Fitting an antibody Fv to the UPF0235 protein D8676_09925

The starting design is an antibody Fv that sits along the C-terminal helix of its target, the UPF0235 protein D8676_09925 from Alphaproteobacteria. The heavy chain covers the beginning of that helix and the light chain follows it toward its end.

Here is the target: MTACYRTRPDGLDLFVRLTPKSSVEAIDGLQETADGATHLAVRVRPVPEKGAANAALEKLLAKRLGLPKRAVSVVAGSTSRLKTVRLTGDAAELAEAVDAAIRLAEQGKGR

And here is the starting design: VH: QVQLVESGGGVVQPGRSLRLSCAASGFTFSKYLMHWVRQAPGKGLEWVALILANLGKKYYSDSVKGRFTISRDNSKNTLYLQLKSLRPDDTAVYYCVGQGTSGSDRGIFHWGQGTLVTVSS VL: DIQMTQSPSSLSASIGDRVTITCRASRHFYSIFNWYQHKPGRAPKLLIYEATKLAAGVPSRFSGSGSGTDFTFTISSLQPEDFATYYCQQYFGGVLAFGGGTKVDIK

Predicted structure:
């Protein structure tokens, strides 16, 4: 299973597939894209206009990962559903927080 | 080498509180994830809680969530567990466990000798 | 939630016997999977880490194999000091999960 993130010296780049205009906001677990890459599937409520969905994504991830807002930033794919979200901090601990979010989300998919 | 020494166990009545401590030495405490694990008499090992080293994010088993609080002081190389609203089924030996996250230490868990908590009237 | 099913819960064996213990995880997470020996009054002792790696100072008669959700621990030739309880353990995303243990008794 390929990780949905890459470590950096000062943090971690998280690969997200964002579904905007959802009735709920949730981290749904891992999803492979058509090219075989693995992404963290995330749903947010705002429509995908003028950064509203990106801002909701950053806010949701900061809350769920226990990070300050300034530590979470969309750095690539600002107009795409496939996004790179940069997390700033200790890379090993950021990976643990992301792994915990994956575990909790996959637990909700049944078995 | 690596040492983890728990203290603060004892006999307490149901509904009371207790605070466990774990003194760590022989490694860089601020780089380690820290757990509490317990074993009730005649039972297997049960994970209790985890605290991350620097982010301070905490994770609890469902059996203790809302009653126990894990904390750490990296300047004192000390891990804590505050046990509140104790029940007889919290009776166990409580182990301090350090988790290595990098290098040759990744995947390795270091255990203390444990401290006994007995909850009875 | 991660559940570990460890089998058997106990066994009786003679010195020199080959002992095999299995664990099944309820979910596959690519994570840490370890085996421990536990004797009364002592801390659990790490024997195998990352499913197959022998911990420092542990005799080569101990081994581990498996991946995904199915893991096996083997003692190739049981020694007098090996009578103990053995636990499998998985770690992923903030949770340690333990098997129910296997008590290995002298026959």
């Amino acid at each position: 299973m390929t990780a949905c993130y890459r470590t950096r010296p000062d943090g971690l780049d998280l690969f997200v597939r964002l579904t905007p205009k959802s009735s709920v906001e949730a981290i749904d677990g891992l999803q492979e894209t058509a090219d075989g890459a693995t992404h963290l599937a995330v749903r947010v409520r705002p429509v995908p206009e003028k950064g509203a969905a990106n801002a909701a994504l950053e806010k949701l991830l900061a809350k769920r990962l226990g990070l300050p807002k300034r530590a979470v930033s969309v750095v690539a794919g600002s107009t795409s559903r496939l996004k790179t979200v940069r997390l700033t901090g200790d890379a090993a601990e950021l990976a643990e927080a992301v792994d915990a979010a994956i575990r909790l989300a996959e637990q909700g998919k049944g078995r | 080498q690596v040492q983890l020494v728990e203290s603060g166990g004892g006999v307490v009545q149901p509904g009371r509180s207790l605070r466990l401590s774990c003194a760590a030495s022989g490694f860089t405490f601020s780089k380690y994830l820290m757990h509490w694990v317990r074993q009730a008499p005649g039972k297997g090992l049960e994970w209790v809680a985890l605290i991350l080293a620097n982010l301070g994010k905490k994770y609890y088993s469902d059996s203790v969530k809302g009653r126990f609080t894990i904390s750490r002081d990296n300047s004192k190389n000390t891990l804590y567990l505050q046990l509140k609203s104790l029940r007889p089924d919290d009776t166990a030996v409580y182990y301090c466990v350090g988790q290595g996250t990098s290098g040759s230490d990744r995947g390795i868990f270091h255990w203390g000798q444990g401290t006994l908590v007995t909850v009875s009237s | 939630d991660i559940q570990m099913t460890q089998s058997p819960s106990s066994l009786s064996a003679s010195i020199g016997d080959r002992v095999t213990i299995t664990c099944r995880a309820s979910r596959h997470f690519y994570s840490i999977f370890n085996w421990y020996q536990h004797k009364p009054g002592r801390a659990p002792k790490l024997l195998i880490y990352e499913a197959t790696k022998l911990a420092a100072g542990v005799p080569s008669r101990f081994s581990g194999s498996g991946s995904g959700t199915d893991f096996t621990f083997t003692i190739s030739s049981l020694q007098p000091e090996d009578f103990a309880t053995y636990y499998c353990q998985q770690y992923f995303g903030g949770v340690l999960a333990f098997g129910g243990g296997t008590k290995v008794d002298i026959k």

All the structures and outcomes we look at come from computer prediction, and none has been measured. Antibody residues carry H: or L: and are numbered sequentially along each chain, while target residues have no prefix.

CDR-H2 makes backbone hydrogen bonds to E93 and reaches over to L65 and L67. The chains meet at E96, between H:L33 and L:Y91. Farther along, CDR-L3 lies against D99, I102 and R103, and L:R27 forms a salt bridge with E106. Each trial mutates the template, our best design so far, and is compared with it.

We begin with L:F92Q in CDR-L3, where the phenylalanine packs against D99, I102 and R103. The mutation is computed to be strongly unfavorable. The complex no longer has a dependable pose, so we cannot read new contacts from it. Glutamine probably cannot replace the broad nonpolar face that the ring offers I102 and the stem of R103.

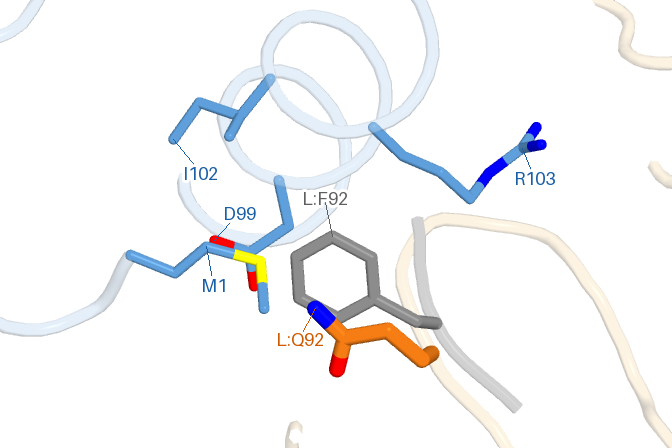
L:F92Q beside M1, D99, I102 and R103, with the old side chain in gray, the new one in orange and target residues in blue. In every panel, a dashed line is a polar contact in that particular model; the text follows the consensus of the predictions, so the two can differ.

Next door is L:G93R, at a glycine whose backbone hydrogen-bonds to R103. This is computed to be highly unfavorable, and the Fv's placement becomes uncertain. A backbone bond draws the loop close to the helix, likely leaving little room for a side chain.

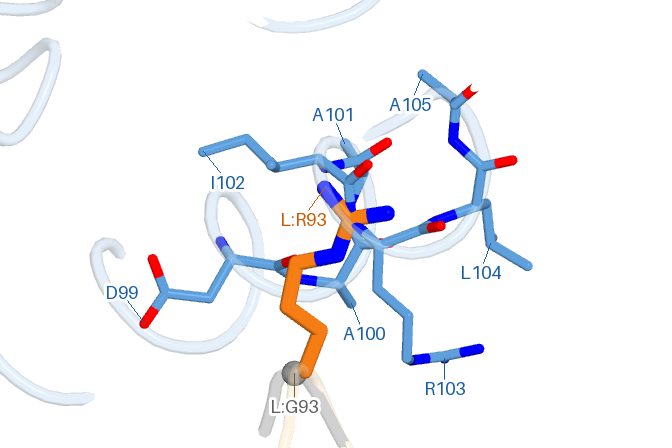
L:G93R laid onto the template's pose, with the target from D99 to A105.

L:F92N returns to the ring on D99, I102 and R103. The result is computed to be very unfavorable. No reliable pose emerges, and a short polar amide presumably leaves the same patch uncovered.

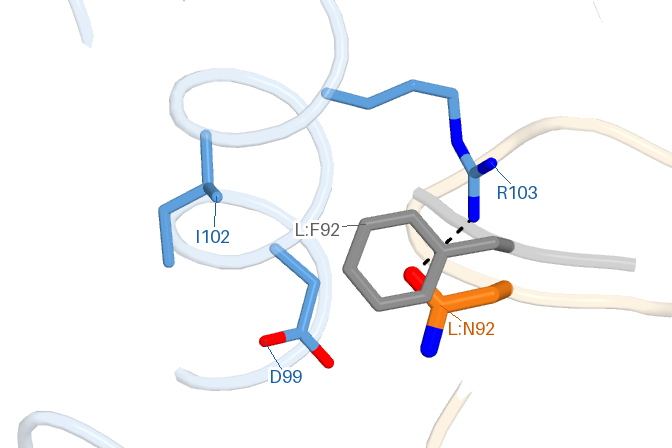
L:F92N with D99, I102 and R103.

With L:G93Y, the glycine bonded to R103 gains an aromatic ring. By a wide margin, the change is computed to be unfavorable. The binding arrangement is unresolved, which would fit a ring crowding the helix.

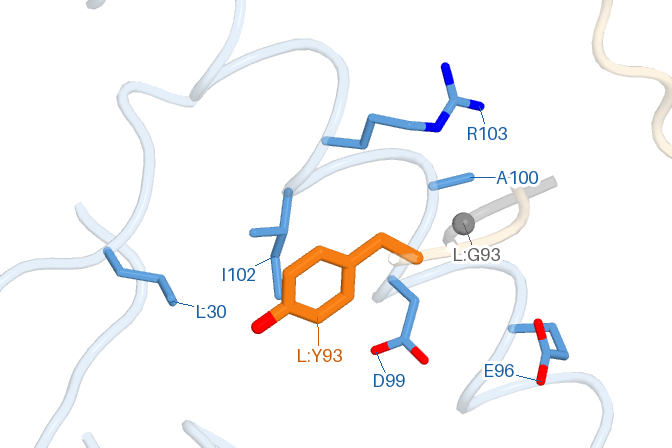
L:G93Y near L30, E96, D99, A100, I102 and R103.

L:F92E puts an acid where the phenylalanine meets D99, I102 and R103. It is computed to be strongly unfavorable. We might picture a salt bridge to R103, but no trustworthy pose supports one. Losing the ring is again the likely cause, and D99 may also repel the new charge.

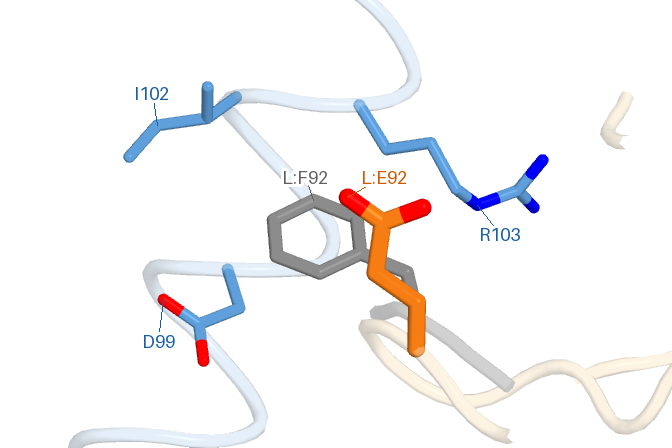
L:F92E facing D99, I102 and R103.

Now consider L:G93L, a nonpolar side chain at the backbone contact with R103. Here the outcome is computed to be sharply unfavorable. The Fv finds no settled position. Charged, aromatic and aliphatic replacements have fared alike, which points to geometry as the problem.

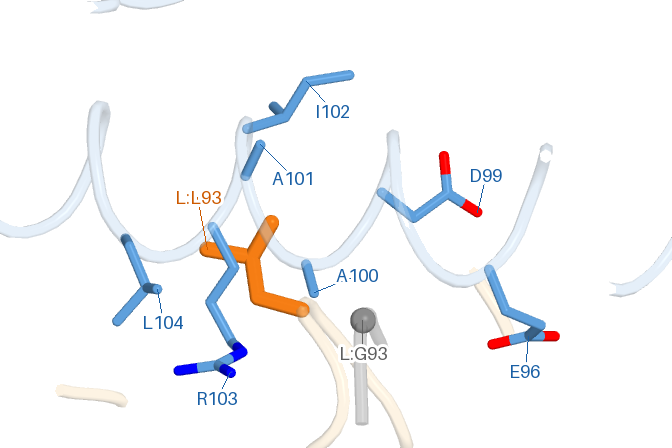
L:G93L superimposed on the template's pose, near E96 and the stretch from D99 to L104.

L:G93S makes a much smaller addition to the glycine at R103. This trial is computed to be heavily unfavorable, and the pose is lost. Either the fit is very tight, or the loop needs backbone angles that only glycine adopts easily.

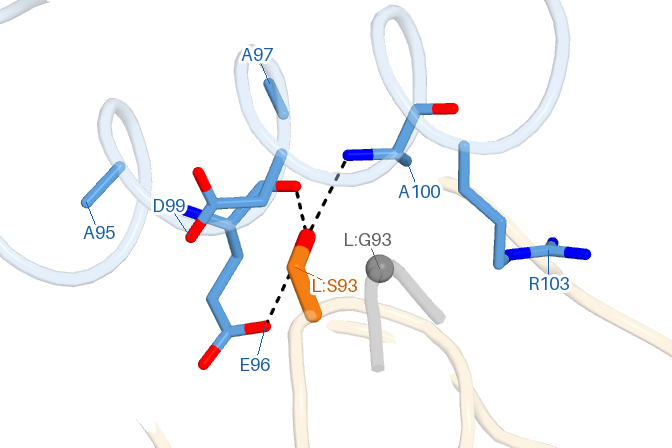
L:G93S with A95, E96, A97, D99, A100 and R103.

In CDR-L1, L:F29Y adds a hydroxyl to a ring resting on R103 and E106. The mutation is computed to be favorable and becomes part of the template. The tyrosine only grazes I102, R103 and E106, but contacts shift elsewhere. H:L52 now packs on E96, L:D1 on Q107 and L:Y30 on T2, while H:L55 leaves L67 and H:K57 eases off L65. The gain may come from a small reseating of the whole Fv, since the tyrosine's own contacts do not explain it.

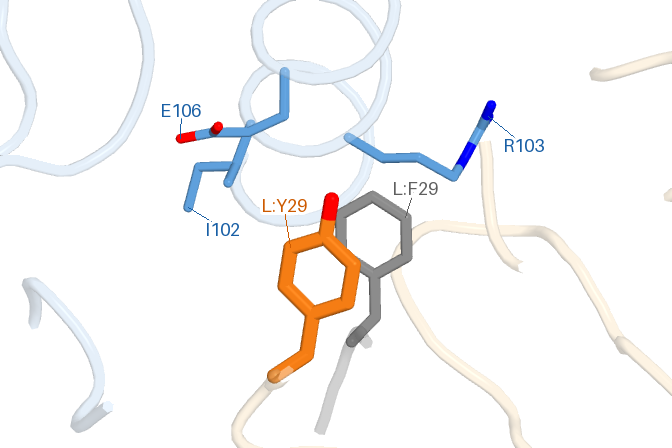
L:F29Y alongside I102, R103 and E106.

On this template, L:F92P replaces the ring lying on D99, I102 and R103. The substitution is computed to be markedly unfavorable. This time there is a pose to inspect: proline packs on R103 and makes a backbone hydrogen bond to it, but gives up D99 and I102. L:Y30 also loses T2 and A3, and the heavy chain picks up contacts with L67, A97 and L104 that evidently do not compensate. All four replacements suggest that the large ring is what matters.

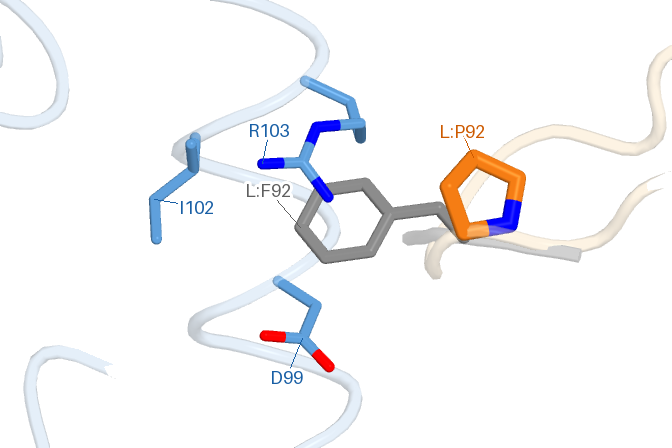
L:F92P next to D99, I102 and R103.

Over in CDR-H2, L55H on the heavy chain changes a leucine that packs on E93 and bonds to it through the backbone. The effect is computed to be about neutral, so we keep the leucine. Histidine hydrogen-bonds to E93, but the leucine's packing goes, as does that of H:L52 on E96 and L:D1 on Q107. Gains and losses may simply cancel.

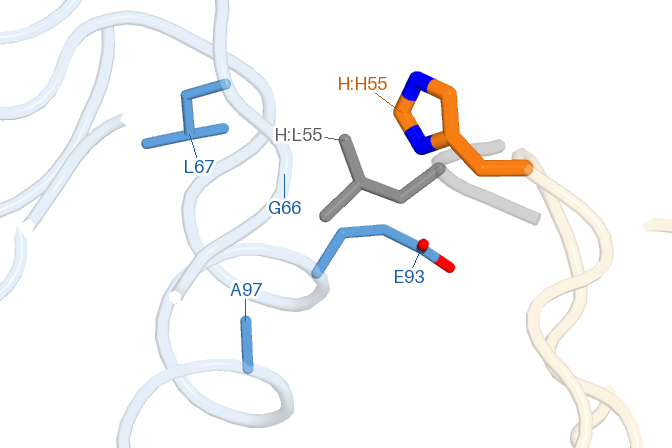
H:L55H with G66, L67, E93 and A97.

In the same loop, H:K57L replaces a lysine that only brushes R64, L65 and A97. This one is computed to be favorable, and we carry it forward. The leucine lies lightly against L65, G66 and A97, and H:L52 loses its packing on E96. Added contact is not an obvious explanation. Perhaps it helps to remove a positive charge near R64 and offer a nonpolar side chain to L65 and A97.

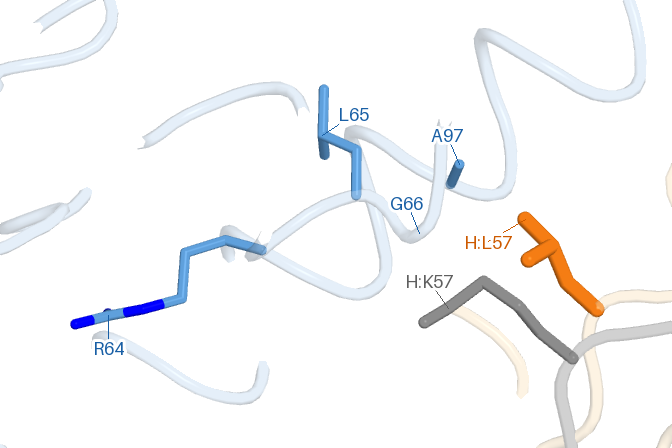
H:K57L near R64, L65, G66 and A97.

L:G93N takes us back to the glycine bonded to R103. Against the updated template, it is computed to be strongly unfavorable. No convincing pose remains. Asparagine can often stand in for glycine in unusual backbone conformations, so lack of space looks the likelier reason, though we cannot separate the two.

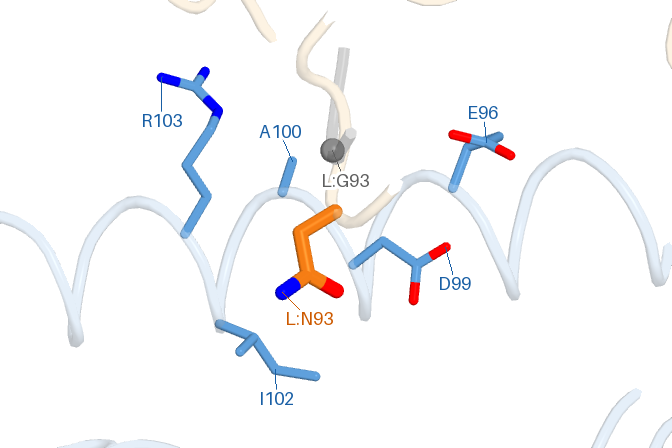
L:G93N among E96, D99, A100, I102 and R103.

L:Y91F removes the hydroxyl from a tyrosine that both packs on E96 and hydrogen-bonds to it. The computed effect is roughly neutral, and the tyrosine stays. Phenylalanine keeps the packing without the bond, while H:N54 gains a hydrogen bond to E93. The hydroxyl seems dispensable, or else the new bond offsets its loss.

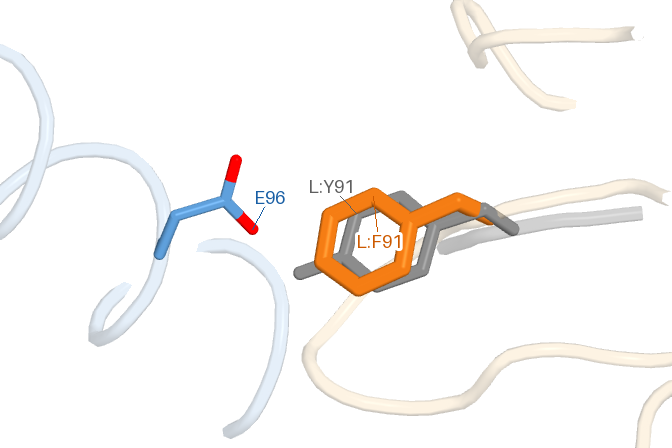
L:Y91F against E96.

In CDR-H1, H:L33V shortens the leucine that also packs on E96. This small edit is computed to be strongly unfavorable. Valine hardly reaches the glutamate, and a new hydrogen bond from H:Q99 to E96 does not make up for it. The leucine's length is probably needed to fill this space.

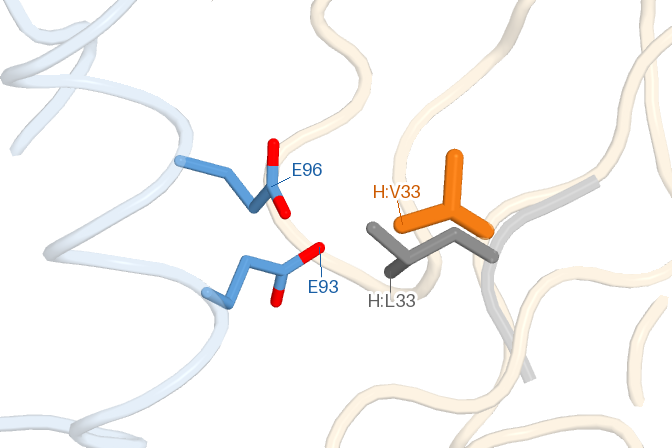
H:L33V with E93 and E96.

In CDR-H3, H:Q99D changes a glutamine that makes only glancing contact with E96. It is computed to be essentially neutral and is not kept. The aspartate brings a negative charge close to E96, which we would expect to cost something. The contacts do not show why it is tolerated.

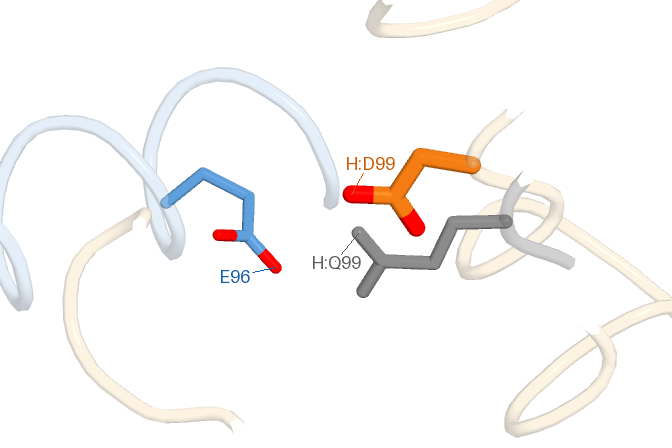
H:Q99D near E96.

Two residues along, H:T101I replaces a threonine that just skims A92. The change is computed to be favorable and joins the template. Isoleucine packs against A92, E93 and E96, while H:L52 gains packing on A97 and H:Y59 on L104. The larger nonpolar side chain likely fills space at the start of the helix, covering the alanine and the carbon stems of the glutamates.

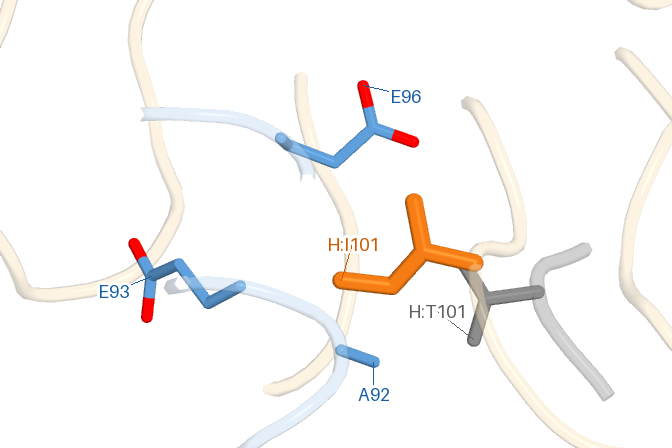
H:T101I with A92, E93 and E96.

The best design therefore carries L:F29Y+H:K57L+H:T101I. Together these mutations are computed to be strongly favorable relative to the start, and the interface is predicted with confidence.

Its sequence is: VH: QVQLVESGGGVVQPGRSLRLSCAASGFTFSKYLMHWVRQAPGKGLEWVALILANLGLKYYSDSVKGRFTISRDNSKNTLYLQLKSLRPDDTAVYYCVGQGISGSDRGIFHWGQGTLVTVSS VL: DIQMTQSPSSLSASIGDRVTITCRASRHYYSIFNWYQHKPGRAPKLLIYEATKLAAGVPSRFSGSGSGTDFTFTISSLQPEDFATYYCQQYFGGVLAFGGGTKVDIK

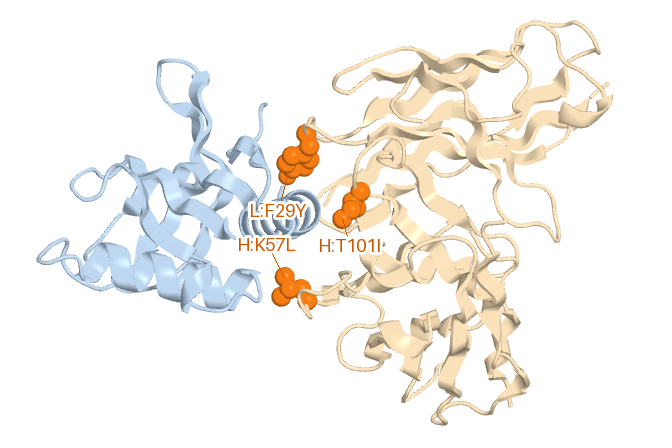
The final complex, with the target in pale blue, the Fv in pale orange and the side chains that differ from the start as orange spheres.

So what does this target want from a binder? The predictions favor close nonpolar packing along its C-terminal helix, charged though that helix is. Over D99, I102 and R103, they favor phenylalanine at L:92, with glycine at L:93 bringing the backbone up to R103. Around A92, E93 and E96, they favor the reach of leucine at H:33 and isoleucine at H:101, with a ring at L:91, while the CDR-H2 backbone bonds to E93 throughout. At the edges they prefer leucine to lysine at H:57, beside L65, and tyrosine to phenylalanine at L:29, for less certain reasons.

The changes to avoid, on these predictions, are a side chain at L:93, a polar residue or proline at L:92, and shortening H:33 to valine. Histidine at H:55, phenylalanine at L:91 and aspartate at H:99 appear tolerated but offer no predicted gain. For this helix, the predictions favor a snug fit over an extra hydrogen bond.